# A minibinder against bacterial phosphopantetheine adenylyltransferase

The starting design was an 87-residue minibinder that lay against bacterial phosphopantetheine adenylyltransferase, an enzyme of coenzyme A biosynthesis, with two helices and a strand. None of these binders was made or assayed, and every structure and outcome is a computed prediction.

Target: MAVAVYPGRFDPVTNGHLDITQRAAAMFEQLVVAVYDMPDAVFPIEERVMMFEEAVKNLPNVIVKSFSGLVVAFAREEKANVLVRGIRAFTDFEAEFDMALMNKKMAPEIESVYLMASLEHLFVSGRRIREVANLGYDASDLVPPHVAEALRRKFNC

Starting design: SDELEDLEMKLEMIETQKKALQESKEILEEEPEKREVVVSKSLGNIKFVVIIEKEENTEEVLQENIEFLEKSIEALEKLEEEIKKRM

The predicted pose of the binder on its target:
């Protein structure tokens, strides 16, 4: 089995992200969840990593790390031969395929595996969670309890 | 051109994903007792894996996703035609 990287913003991690993580962890010898360090995140990089680590503490072959720069460069540093992406058919489809095309051109030796799992999670992204939480929507059924608490602290809801 | 080639590859990727969803829906219709469906489609070094745990609304959500992909294909095909006219 191969080492795979699951990259994303995870701002914050959602139940949809965790569903993909569990399925990918079952498919690969090791899964590196790669949290993208970017300046405009709602949650600081350290907090996003910690929230994901807590959520996957029962998955022994999952490691959570931060990264910046190109995902294929990070994958090469981790000696990973697979990139895992979750795909949500409705909202981020074009961006996911644009990224897949770029990764194919830059690193043809790295296989991209797109997982579409658990249909109830397909329509919920971290961006959408942040948007609805900022509008006062209770997101507690879409994220783990500790993430729901972090959202309430951030947005006072 | 690079723009046209990128668009054509994007169309192939979307069509491949749509086929994976269509096959998943067909399996659920033909084998209604199945609880989980796994369909894999490959396009070069890209693999689309659909993993579906059957629920009450699974077929409806699959159909909605297929229709969204069809609309995306139509939009990209129109863009492809516009790019070809500029060439």

The binder's second strand paired, backbone to backbone, with the target strand at Ser112, Tyr114 and Met116. Its first helix covered the target's Phe93, Phe97 and Leu101, with salt bridges to Asp98 and Lys105, while its second helix rested on Ala89, Phe90, Phe93 and a loop bearing Leu119 and Phe123. At each step, a script swapped binder residues in the best design so far, called the reference.

1. Phe48 to Ser, in the second strand, and Leu76 to Gly, in the second helix, ranked worse, and the reference stood. Phe48 had rested against the target's Phe97 and Tyr114, whereas Leu76 had no persistent partner there. The variant could not be placed reliably. Serine gives up an aromatic surface and glycine tends to destabilize helices, so either could have been responsible.

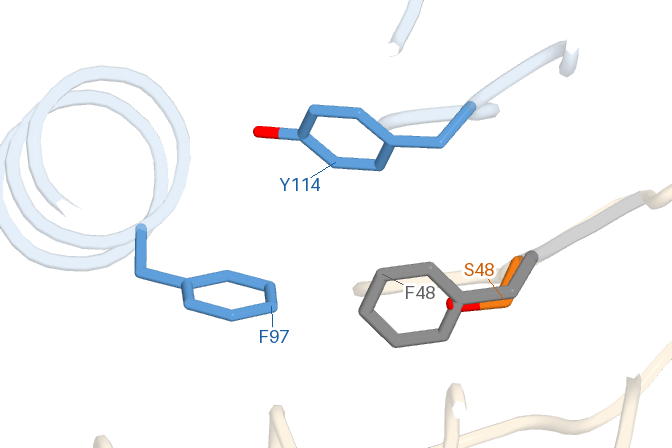
Phe48 to Ser beside target Phe97 and Tyr114, with the old side chain gray, the new one orange and target residues blue. Only one of the repeated predictions is pictured each time, with dashes for its possible hydrogen bonds; the text goes by what most predictions agree on, which may be fewer bonds.

2. Glu36 to Leu, in the first strand, with Phe68 to Leu, in the second helix, underperformed in silico and was dropped. Glu36 had formed a salt bridge with the target's Arg23, and Phe68 had touched Ala89, Phe90 and Phe93. No dependable binding mode emerged. Leucine supplies neither the charge nor the flat ring, but the two losses could not be separated.

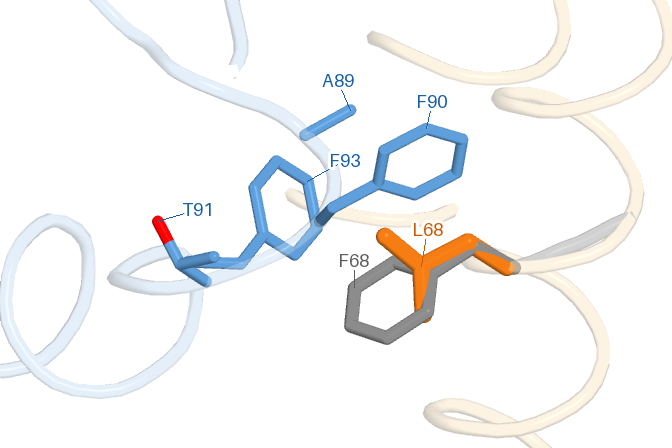
Phe68 to Leu, overlaid on the earlier pose, with target Ala89, Phe90, Thr91 and Phe93.

3. Lys19 to Gln, in the first helix, and Glu33 to Asp, in a loop, ranked about level with the reference, which stayed. Neither position engaged the target consistently before or after, which probably explains the indifference.

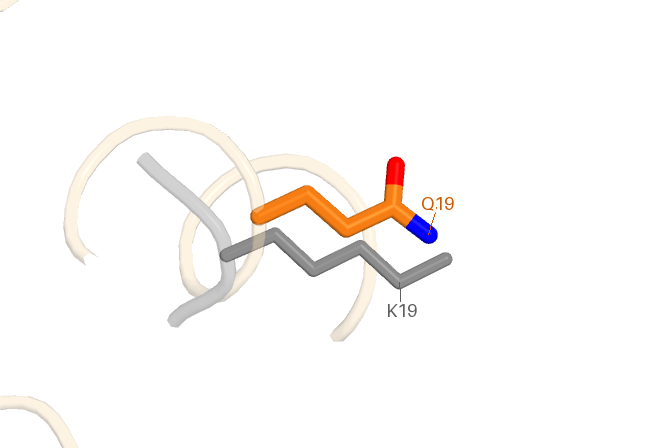
Lys19 to Gln, with no target residue near enough to draw.

4. Phe68 to His, on its own, ranked better and became the reference. Histidine stayed against the target's Phe90 and Phe93 but let go of Ala89. A smaller ring able to hydrogen-bond may suit this spot beside a target loop, although the contacts at this stage did not account for the gain.

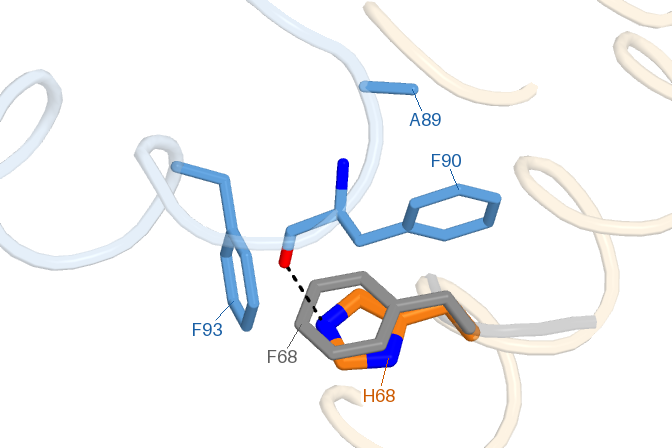
Phe68 to His with target Ala89, Phe90 and Phe93.

5. With Lys47 to Arg and Glu53 to Asp, both in the second strand, the design was expected to be a stronger binder, and both swaps were kept. Arginine preserved the backbone pairing, the contact with the target's Val113 and the salt bridge to Glu111, and now also lay against Glu111. Glu53 had by then only grazed the target's Arg23 and Ser118, while the shorter aspartate formed a salt bridge with Arg23. Better-placed charges at either end of the strand may have helped.

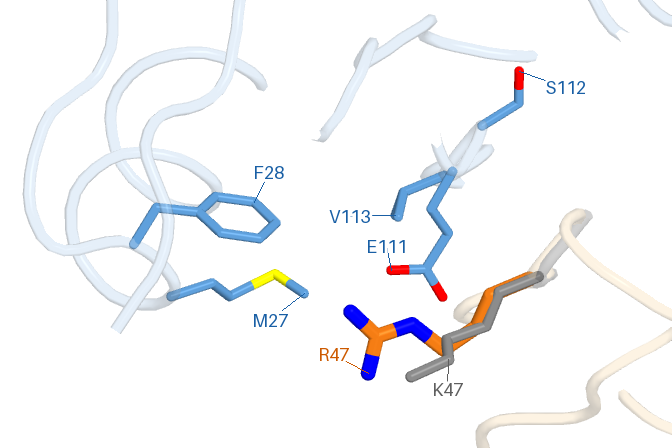
Lys47 to Arg among target Met27, Phe28, Glu111, Ser112 and Val113.

6. Asp2 to Glu and Ser24 to Ala, both in the first helix, made no appreciable difference in silico and were not retained. The longer glutamate reached the target's Lys105 to form a new salt bridge, while position 24 remained without a steady partner. An ion pair at a helix tip may be too exposed to water to add much.

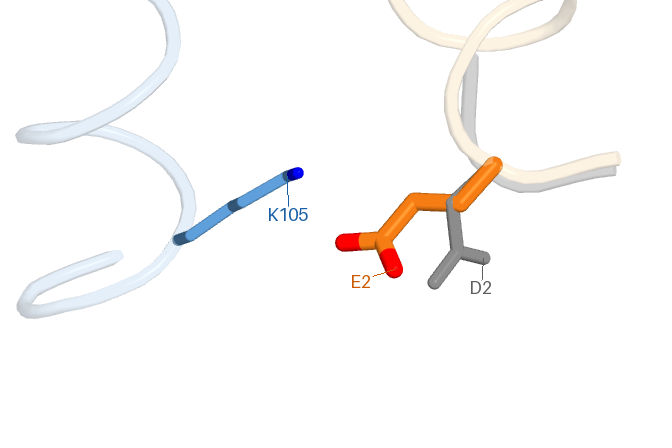
Asp2 to Glu with target Lys105.

7. Asp2 to Glu, now with Leu21 to Ile in the same helix and Lys34 to Arg in a loop, outperformed the reference in silico and replaced it. Leu21 had been only brushing the target's Met116, and isoleucine settled against it. Glu2 merely skimmed Lys105, and position 34 had no lasting contact with either side chain. A closer hydrophobic fit at 21 is a plausible explanation, but that swap was not tested alone.

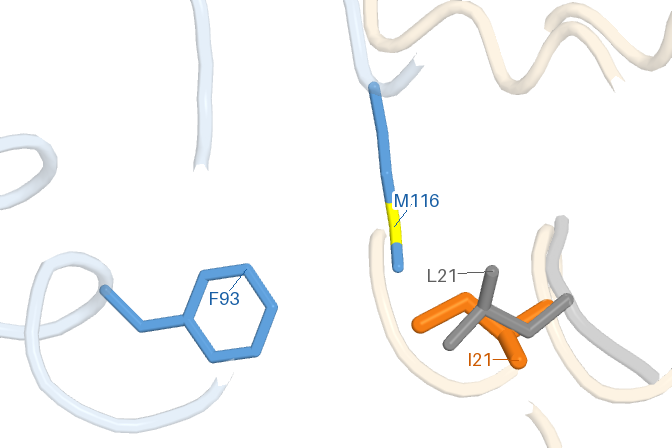
Leu21 to Ile with target Phe93 and Met116.

8. Ile51 to Asp, in the second strand, ranked far better and was carried forward. Like isoleucine, aspartate lay against the target's Arg23 and paired through its backbone with Met116, but it added a backbone hydrogen bond with Ser118. The first helix also gained contacts with the target's Leu101 and Phe93, though a few were lost elsewhere. The extended pairing may have seated the whole binder better. A negative charge near Arg23 is also chemically reasonable, but no salt bridge was seen.

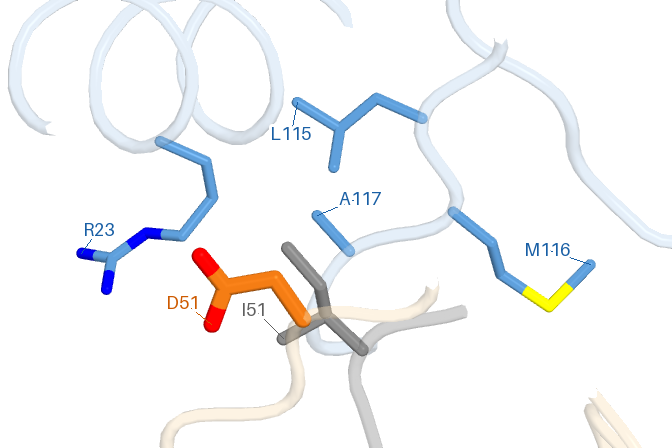
Ile51 to Asp with target Arg23, Leu115, Met116 and Ala117.

9. Asn45 to Leu, Asp51 to Glu and Glu55 to Ala, in and around the second strand, were together predicted to give a much weaker binder and were discarded. Asn45 had hydrogen-bonded to the backbone of the target's Pro108 and Ile110, which a leucine side chain cannot do. Asp51 had paired with Met116 and Ser118, and Glu55 had touched Glu120. The variant's placement was uncertain, and no single swap could be blamed.

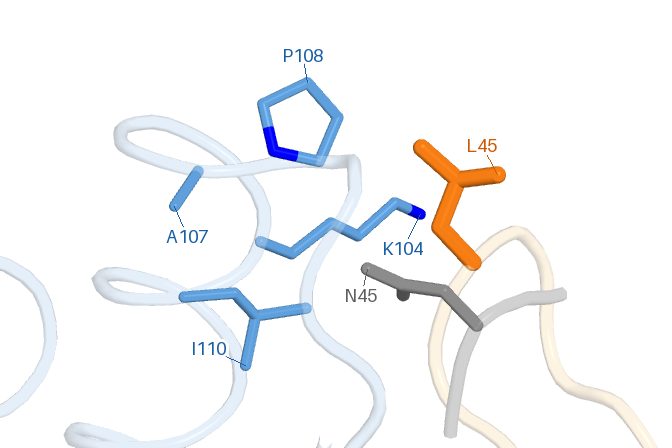
Asn45 to Leu with target Lys104, Ala107, Pro108 and Ile110.

10. Met13 to Trp, Val49 to Phe and Asn65 to Lys, one in each of the three main binding elements, ranked far worse, leaving the reference in place. Trp13 kept the target's Phe97 but traded Leu101 for Ala100. Phe49 kept its pairing and Leu115 and added Met27. Lys65 touched Leu119 but lost asparagine's hydrogen bond to that residue's backbone. The binder's Arg47 and Asp53 also shed contacts, suggesting that the added bulk disturbed the strand's fit.

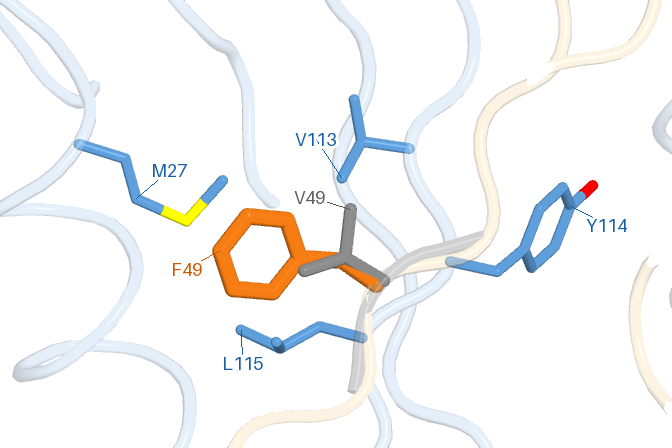
Val49 to Phe with target Met27, Val113, Tyr114 and Leu115.

11. Ile52 to Glu, alone in the second strand, underperformed by a wide margin in silico and was rejected. Isoleucine had made only glancing contact with the target's Ser118, yet the variant had no convincing pose. So small a contact cannot explain the result. Ile52 may support the binder's own fold, or a third consecutive acid may have been too much between Asp51 and Asp53.

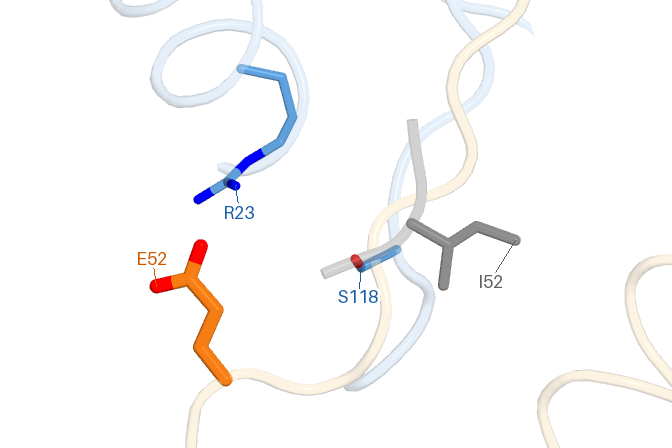
Ile52 to Glu, overlaid on the earlier pose, with target Arg23 and Ser118.

12. Asp51 to Ile, a reversion, with Ser72 to Asn in the second helix, was expected to be a far weaker binder and was set aside. Ile51 still touched the target's Arg23 but lost the backbone bonds with Met116 and Ser118. Ser72 had sat against Met116, whereas the larger asparagine only grazed Phe93. Step 8 makes the reversion a likely contributor, though Asn72 may have added to the cost.

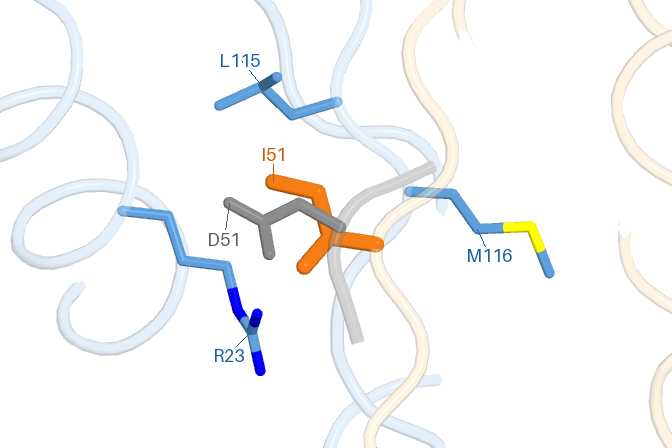
Asp51 to Ile with target Arg23, Leu115 and Met116.

13. Asn45 to Leu, Val50 to Trp and Glu55 to Asn, again along the second strand and its flanking loops, ranked far worse and went no further. No trustworthy pose remained. The swaps removed Asn45's hydrogen-bonding amide, changed the residue beside the target's Glu120, and put a large ring where valine had scarcely reached Met116. Leu45 was shared with step 9, which casts suspicion on it without isolating it.

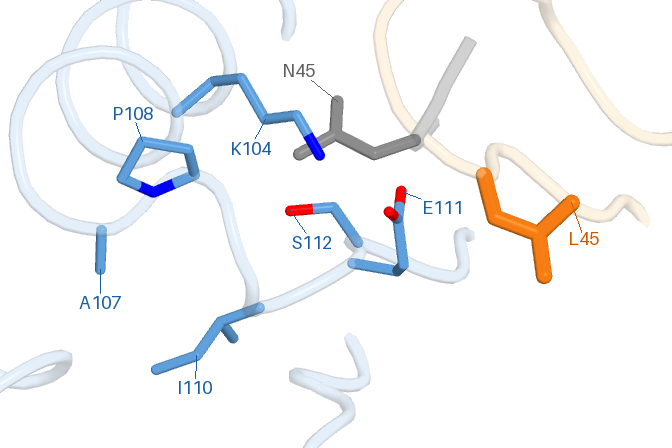
Asn45 to Leu with target Lys104, Pro108, Ile110, Glu111 and Ser112.

14. Asp53 to Ala, at the end of the second strand, was predicted to be a weaker binder, so aspartate stayed. In the reference, its backbone hydrogen-bonded to the target's Ser118, while alanine held no steady contact. The binder's His68 also lost the target's Ala89 and Met116. Since alanine has the same backbone, the aspartate side chain probably helped to position this end of the strand.

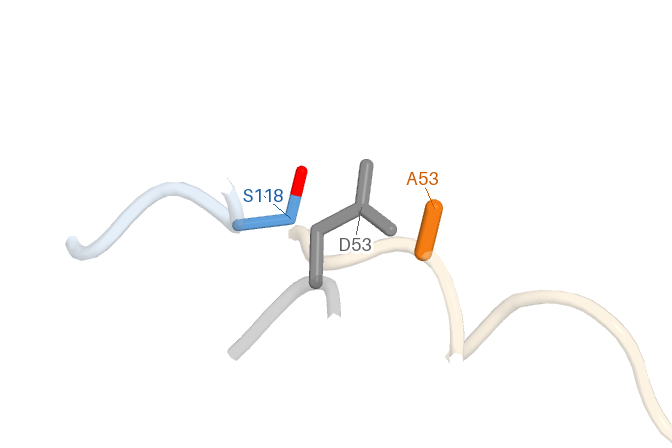
Asp53 to Ala near target Ser118, with the old binder overlaid on the new pose.

15. Asn45 to Val, just before the second strand, and Asp51 to Ser, within it, ranked worse and were not adopted. Valine touched the target's Lys104 and kept the pairing with Ser112, but gave up the bonds to Pro108 and Ile110. Serine hydrogen-bonded to Arg23 and kept Met116, but lost Ser118. The new contacts apparently did not make up for the lost bonds to the target's backbone.

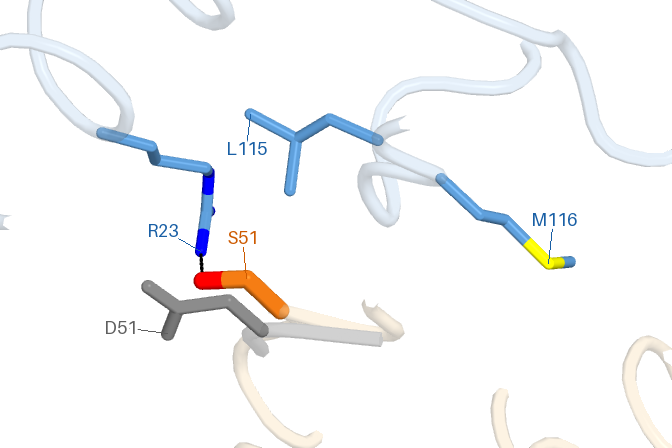
Asp51 to Ser with target Arg23, Leu115 and Met116.

16. Asp51 to Trp performed about as well as the reference in silico and did not displace it. Tryptophan kept the backbone bonds with the target's Met116 and Ser118, spread across Arg23, Met27 and Leu115, and hydrogen-bonded to Arg23 through its own backbone. A negative charge was evidently not essential here. Aspartate and tryptophan shared the Ser118 bond that isoleucine and serine lacked, suggesting that the pairing mattered more than side-chain size.

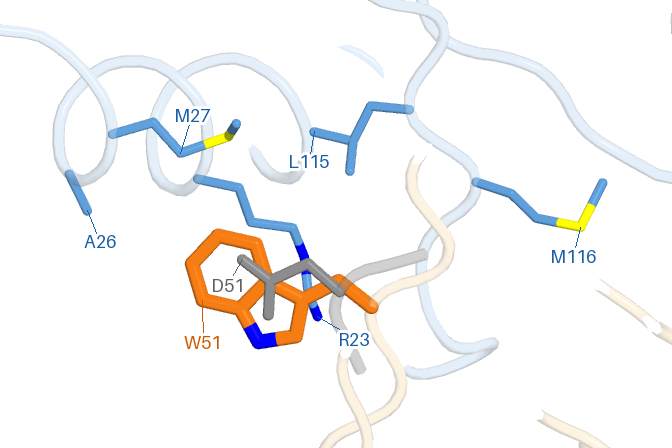
Asp51 to Trp with target Arg23, Ala26, Met27, Leu115 and Met116.

17. Ile21 to Lys, in the first helix, and Leu79 to Ala, in the second, underperformed badly in silico and were dropped. Ile21 had rested on the target's Met116, and Leu79 on Phe93, Glu94 and Phe97. The variant could not be docked with any certainty. A charge facing methionine and a shortened side chain over the aromatic patch could each have undermined the hydrophobic interface.

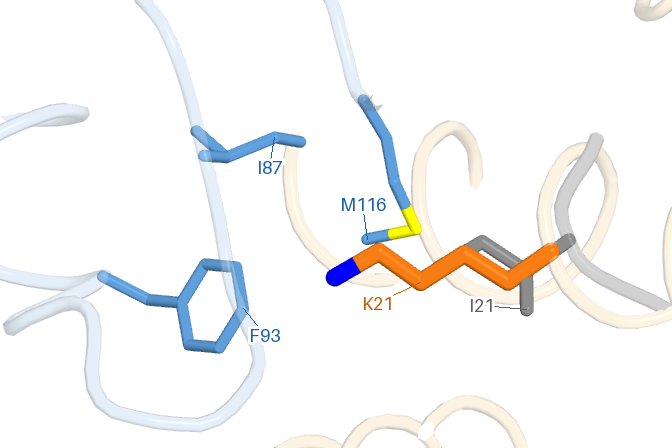
Ile21 to Lys, overlaid on the earlier pose, with target Ile87, Phe93 and Met116.

The best design overall came from step 8. It ranked far better than the start and had a confidently predicted interface, carrying Glu2, Ile21, Arg34, Arg47, Asp51, Asp53 and His68.

Final design: SEELEDLEMKLEMIETQKKAIQESKEILEEEPERREVVVSKSLGNIRFVVDIDKEENTEEVLQENIEHLEKSIEALEKLEEEIKKRM

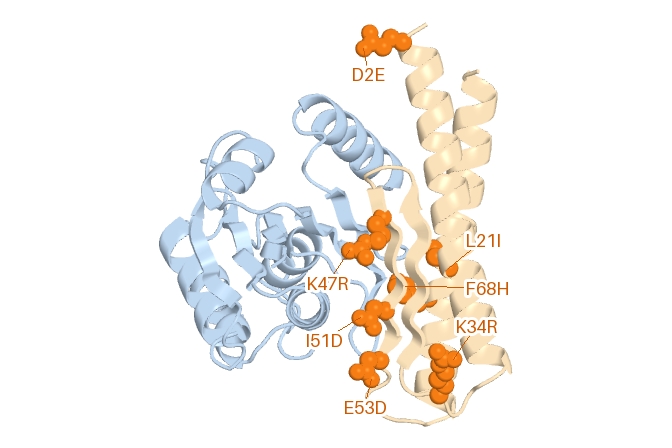
The whole final complex, with the target pale blue, the binder pale orange and side chains that differ from the start as orange spheres.

Against this target, the predictions favor a binder strand paired from the target's Ser112 through to Ser118. The clearest support is for Asp or Trp rather than Ile at binder position 51, Ile rather than Glu at 52, and Asp rather than Ala at 53. Evidence from combined swaps also favors Asn45 for bonding to the target's backbone and Arg47 facing its Glu111.

Alongside the strand, the models favor covering the target's Phe93, Phe97, Leu101, Tyr114 and Met116 with hydrophobic side chains, here the binder's Met13, Ile21, Phe48, Leu76 and Leu79. They prefer His to Phe at 68, where it finally nestled among the target's Ala89, Met116, Leu119 and Phe123 and hydrogen-bonded to the Ala89 backbone.

The predictions discourage shrinking or charging those hydrophobic residues, putting a greasy side chain at 45, and adding bulk at 13, 49, 50 or 72, although these warnings all rest on combined swaps. An extra salt bridge at the rim, to the target's Lys105, brought no evident computed benefit.